A nanobody against an archaeal ArsR family regulator

The surface that this nanobody covers is mostly helical, with leucine, valine and isoleucine side chains lying among charged ones. It belongs to an ArsR family transcriptional regulator from a Candidatus Bathyarchaeota archaeon, and the sequence shown may be one domain of that protein.

Target sequence: MNRLDRISKESDFYLLLTLSRGADTRKRILEALLSEAKNRSQIAKELNLNWRTVNRHLQILAEENMVKRSGFGQRTFYKLTPTGEEVIEISAKK

Starting nanobody: QVQLQESGGGLVQAGGSLRLSCAASGGTFSLALRGWFRQAPGKEREFVAASDLFEGSTYYADSVRGRFTISRDNAKNTVYLEMNSLKPEDTAVYYCAASVLGTSGPGDPSAYHFWGQGTQVTVSS

Residues are numbered sequentially along each chain, not by an antibody scheme. All structures and outcomes here are computed predictions, untested by experiment.

In the starting complex, binder residues F29 in CDR1 and V100, L101, H113 and F114 in CDR3 gather around target V87 and I90. In CDR2, F54 lies against target R26, I60, E64 and M66, while its neighbour E55 pairs with target R26 and R56. Binder Y59 covers target L15 and L19. Each variant is made from, and compared with, the best design so far, called the template.

1. The first variant is V100->L/F114->D, both in CDR3. The valine rests on target V87 and I90, and the phenylalanine on I90. The predicted outcome is a loss of affinity. The variant cannot be placed reliably on the target. A bulkier side chain at 100 or a charge in place of the ring at 114 could disturb the nonpolar contact, but their effects cannot be separated.

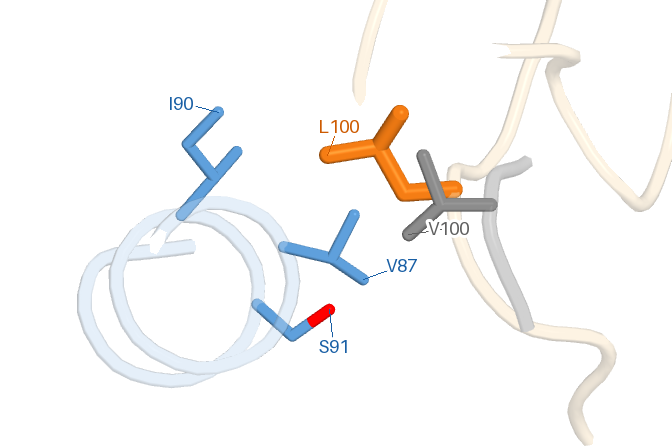
V100->L beside target V87, I90 and S91, with the old side chain gray, the new one orange and target residues blue. Here and below, any dashes link polar atoms that lie close in one sampled model; the text counts only contacts that most of the models share.

2. T103->R replaces a CDR3 threonine that lies against target K27. Where this change is made, the binder's predicted affinity slips. The arginine's position is uncertain, though a long, positive side chain would plausibly be unwelcome beside a lysine.

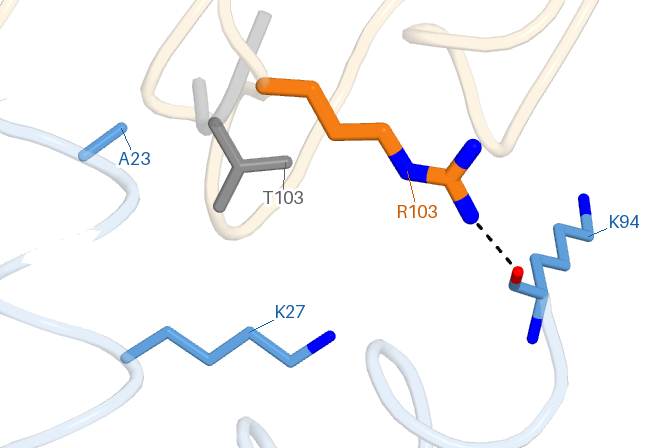
T103->R with target A23, K27 and K94.

3. V100->D puts a carboxylate where the valine meets target V87 and I90. With it, the binder is predicted to hold the target less tightly. No dependable structure emerges. The likely cost is that of drawing a charge out of water onto hydrocarbon side chains that cannot compensate for it.

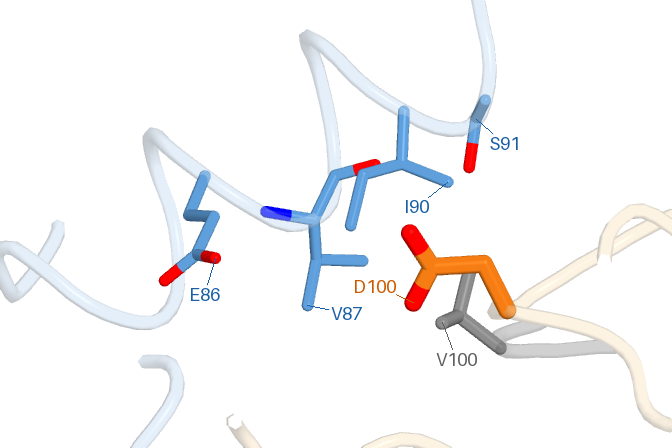
V100->D, laid onto the template's pose, with target E86, V87, I90 and S91.

4. V100->I adds one carbon to the same contact with target V87 and I90, keeping the branched, nonpolar character. The computed result is a loss of affinity. The new contacts are uncertain, but a penalty for so conservative a change suggests that size and shape matter here as well as hydrophobicity.

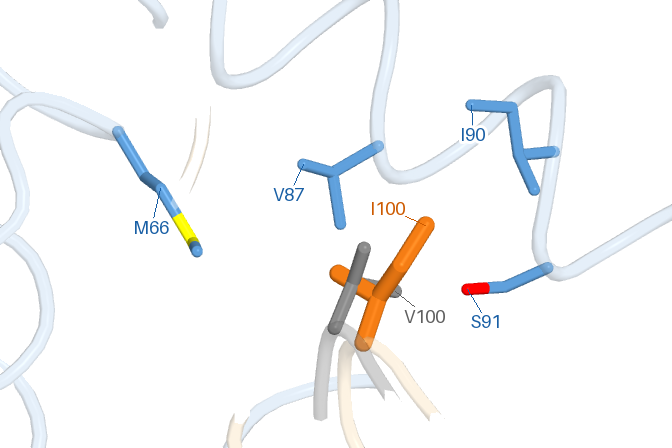
V100->I with target M66, V87, I90 and S91.

5. F54->Y adds a hydroxyl to the CDR2 ring that sits against target R26, I60, E64 and M66. Modelled affinity is preserved, and the template keeps its phenylalanine. The tyrosine cannot be located with confidence, although its ring could presumably cover the same surface.

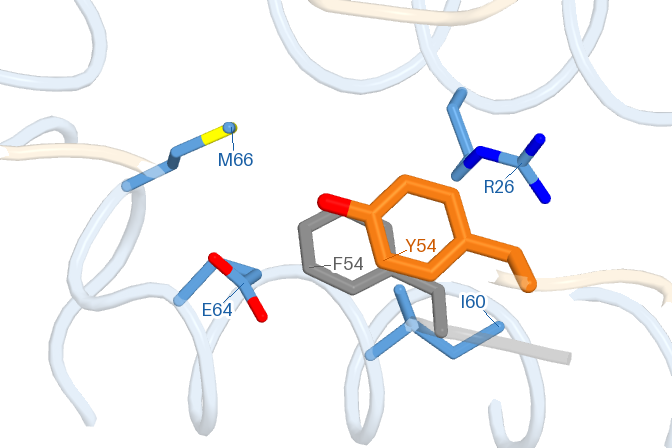
F54->Y with target R26, I60, E64 and M66.

6. F29->H/L101->A alters two loops. Binder F29 lies across target T83, E86, V87 and I90, while binder L101 meets target K27, L30 and V87. With both changes, the binder appears in the model to bind less tightly, and its pose is unsettled. Histidine is more polar than phenylalanine and alanine much shorter than leucine, so either could weaken the hydrophobic packing.

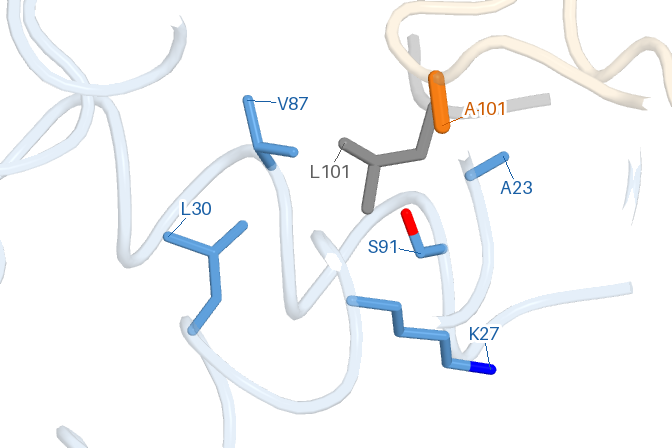
L101->A, laid onto the template's pose, with target A23, K27, L30, V87 and S91.

7. T28->N exchanges one small polar residue for another in CDR1, where the threonine only grazes target T83 and E86. The prediction is no appreciable change in affinity, and the starting design remains the template. The variant's geometry is uncertain, but the result fits a residue at the rim of the interface.

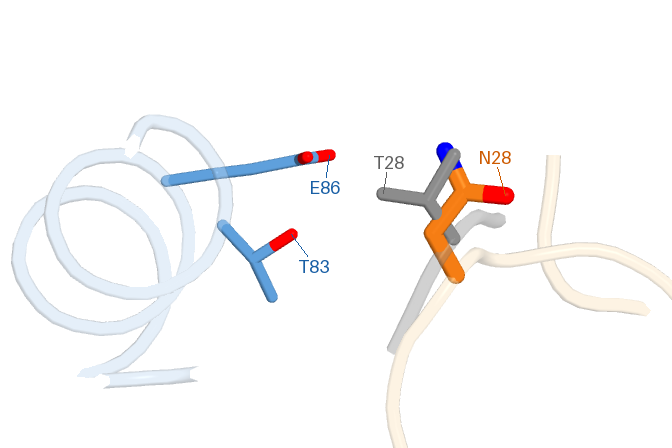
T28->N with target T83 and E86.

8. H113->D replaces a CDR3 histidine that leans on target I90. Where this change is made, predicted affinity climbs, and the variant becomes the template. The aspartate keeps the contact with I90 and forms a salt bridge with target K94, while binder T103 gains packing against target A23. Pairing a charge with the lysine beside the hydrophobic patch is the likely source of the gain.

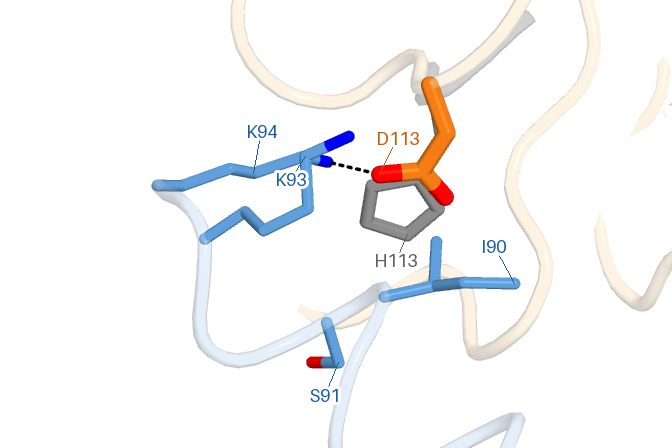
H113->D with target I90, S91, K93 and K94.

9. D52->A removes a carboxylate from a CDR2 position that has no consistent contact with the target. With it, the binder is predicted to bind far more tightly, and the change is carried forward. The alanine only brushes target L19, and binder F54 loses its contact with target M66, so the contacts do not explain a gain this large. One possibility is that the aspartate loses water near the leucine on binding and finds no partner in return.

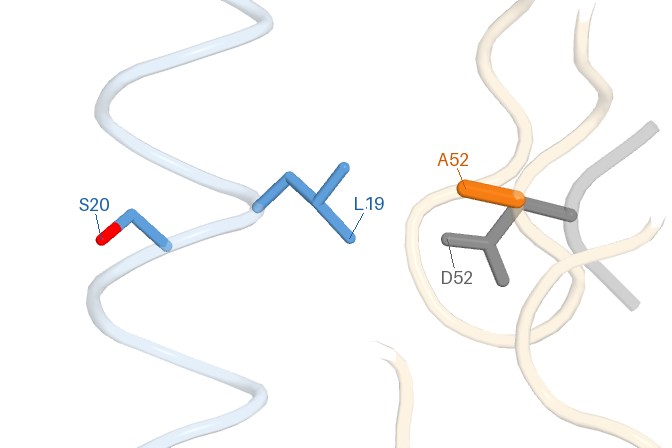
D52->A with target L19 and S20.

10. F54->N substitutes a short amide for the ring, which in this template rests on target R26, I60 and E64. The predicted outcome is a large loss of affinity. No trustworthy pose is obtained. Asparagine probably offers too little nonpolar surface to cover the isoleucine and the aliphatic stems of the charged residues.

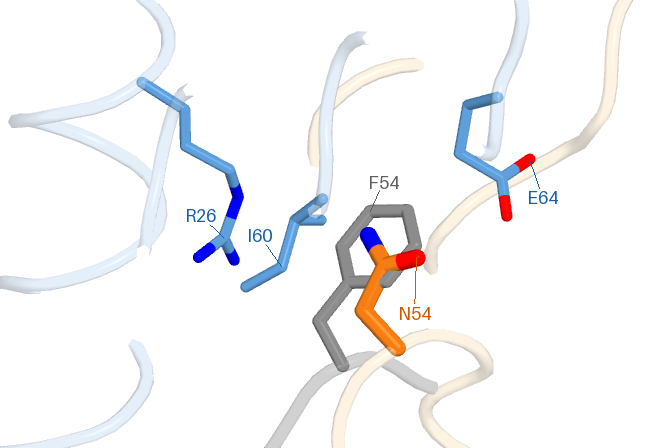
F54->N with target R26, I60 and E64.

11. S110->T adds a methyl group to a CDR3 serine in glancing contact with target K94. Computed affinity is preserved, and the serine stays. The threonine touches the lysine just as lightly, which suggests that the methyl finds little to engage or obstruct.

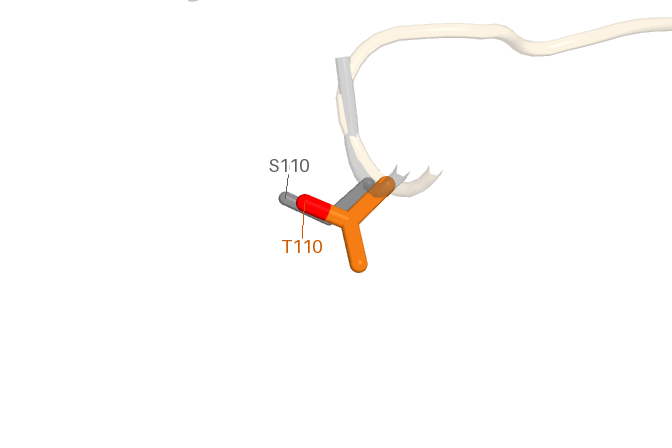
S110->T, with no target residue near enough to be drawn.

12. F54->V puts a small, branched hydrocarbon in place of the ring that meets target R26, I60 and E64. With valine, the binder is expected to bind far less tightly. The new side chain still meets R26 and I60 but no longer E64. Nonpolar character alone seems insufficient without the reach and broad face of a ring.

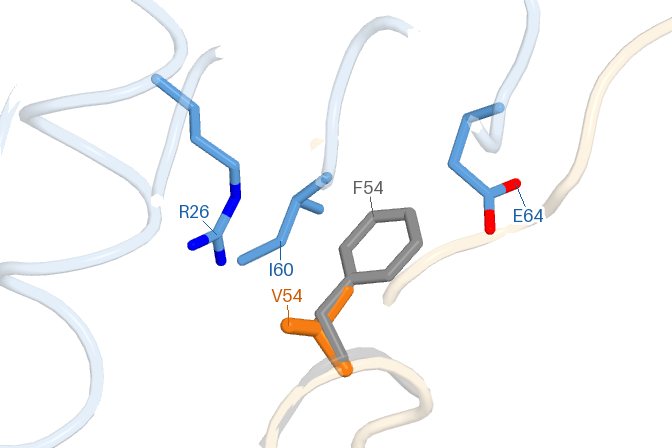
F54->V with target R26, I60 and E64.

13. F54->Q brings a longer, flexible amide to the same site on target R26, I60 and E64. The modelled result is a large loss of affinity. Glutamine merely skims R26 and I60, although binder A52 now settles against target L19. Length apparently cannot stand in for aromatic bulk.

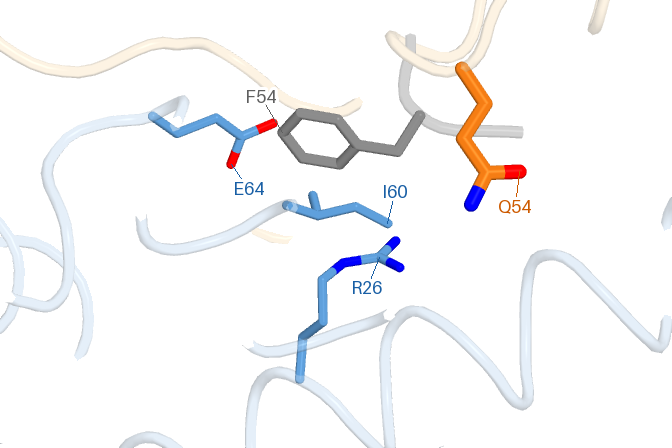
F54->Q with target R26, I60 and E64.

14. G102->L introduces a side chain where the CDR3 glycine makes only faint contact with target L19 and A23. Where this change is made, predicted affinity falls steeply. The leucine has no reliable placement. There may be no room for it, or the loop may need a backbone conformation that glycine adopts more easily.

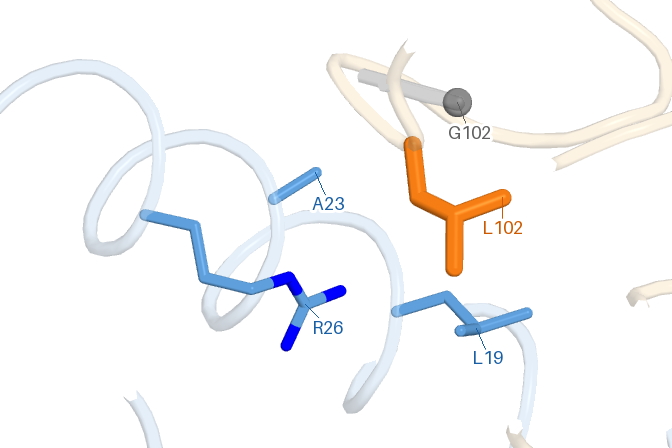
G102->L with target L19, A23 and R26.

15. Y59->I/D113->E alters CDR2 and CDR3 together. In the template, the tyrosine covers target L15, L16 and L19 and hydrogen bonds to the L15 backbone, while the aspartate touches target I90 and pairs with target K94. With both changes, the binder is predicted to bind more tightly, and this variant becomes the template. The isoleucine retains only the L19 contact, the glutamate keeps I90 without the salt bridge, and binder A52 gains packing on target L19. A closer fit around L19 may outweigh the lost polar bonds, but the contacts give no clear explanation, and neither change can be credited alone.

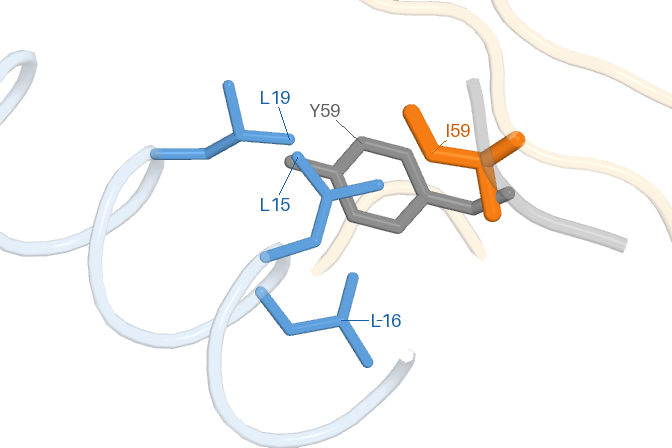
Y59->I with target L15, L16 and L19.

16. V100->N replaces the valine on target V87 and I90 with a neutral polar residue of similar size. The predicted outcome is a large loss of affinity. The structure is uncertain, but an amide would probably lack hydrogen-bond partners on this patch, making polarity costly even without a charge.

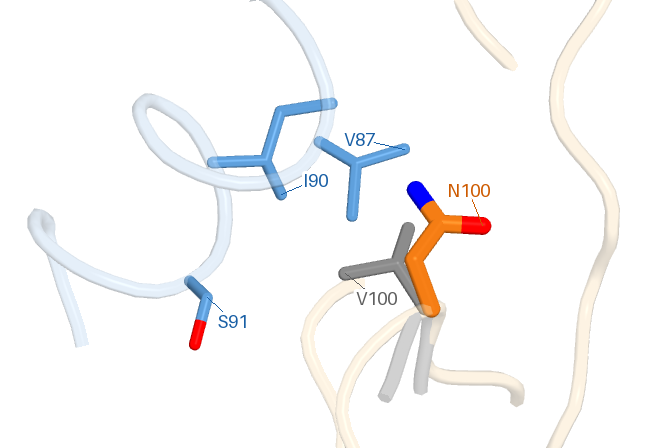
V100->N, laid onto the template's pose, with target V87, I90 and S91.

17. T28->N returns on the current template, where the threonine still brushes target T83 and E86. Modelled affinity holds steady, and the change is not adopted. The asparagine keeps only a light touch on T83, so the contact with E86 seems to contribute little.

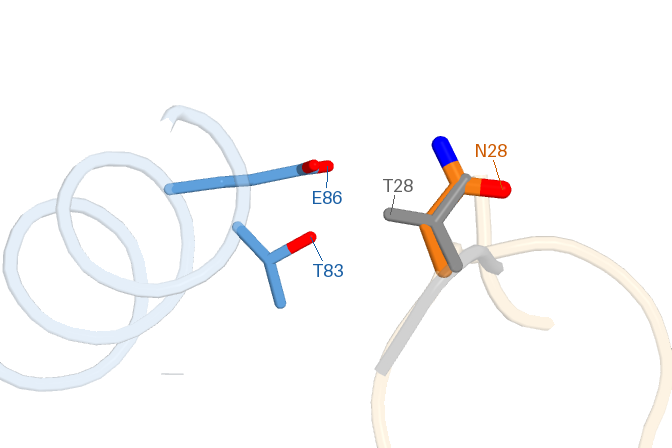
T28->N beside target T83 and E86.

18. T28->I makes the same position, at the fringe of target T83 and E86, nonpolar. With isoleucine, the binder appears in the model to bind less tightly. Like asparagine, it only grazes T83, so contacts do not account for the difference. A polar residue may better suit a rim position that is probably exposed to water.

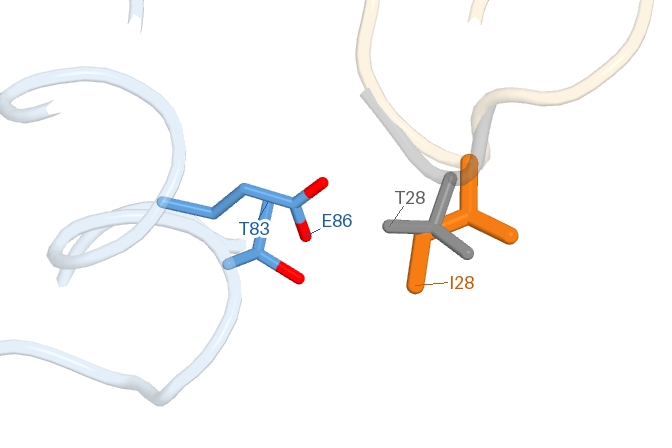
T28->I with target T83 and E86.

19. V100->I/A111->P changes the valine that rests on target V87 and I90, along with a CDR3 alanine that just reaches target K94. The computed result is a large loss of affinity. The isoleucine keeps the valine's partners, a backbone hydrogen bond links the proline to K94, and binder D62 gains a salt bridge with target K9. However, binder E113 and F114 both lose their packing on target I90. Extra bulk or a stiffened backbone may displace that end of the loop. V100->I alone is unfavorable on the starting design, but the proline's share is unknown.

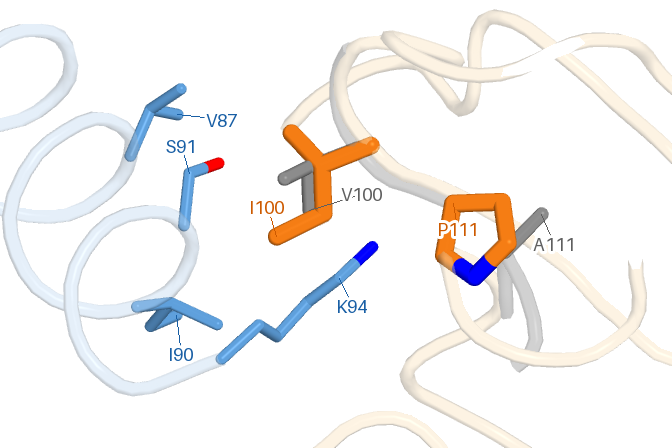
V100->I/A111->P with target V87, I90, S91 and K94.

The best design overall is variant 15, which carries D52->A/Y59->I/H113->E relative to the start and is predicted to bind far more tightly, with a confidently modelled interface.

Final nanobody: QVQLQESGGGLVQAGGSLRLSCAASGGTFSLALRGWFRQAPGKEREFVAASALFEGSTIYADSVRGRFTISRDNAKNTVYLEMNSLKPEDTAVYYCAASVLGTSGPGDPSAYEFWGQGTQVTVSS

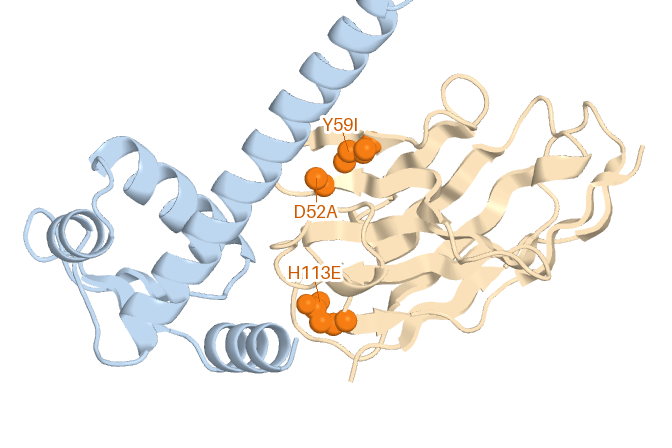
The final complex, with the target pale blue, the binder pale orange and the side chains of D52->A/Y59->I/H113->E as orange spheres.

The predictions favor a binder that covers the target's nonpolar patches with closely fitting side chains. The patch at target V87 and I90 is held by binder F29, V100, L101, E113 and F114. Valine is preferred at 100, over isoleucine as well as polar or charged residues. F29, L101 and F114 look worth keeping, although each is changed only alongside another residue. Against target R26, I60 and E64, binder position 54 calls for an aromatic ring, flanked by a salt bridge from binder E55 to R26 and a hydrogen bond from binder S30 to E64.

Near target L19, alanine in place of aspartate at binder position 52 gives the largest predicted gain. Isoleucine at 59 is favored in combination with glutamate at 113, where an acidic residue does well even though the salt bridge to target K94 does not persist. Elsewhere on the binder, the predictions favor glycine at 102, threonine at 103 and a small polar residue at 28. They argue against bulk at 102, arginine beside target K27, a hydrophobic side chain at 28, and unpaired carboxylates near the target's nonpolar surface.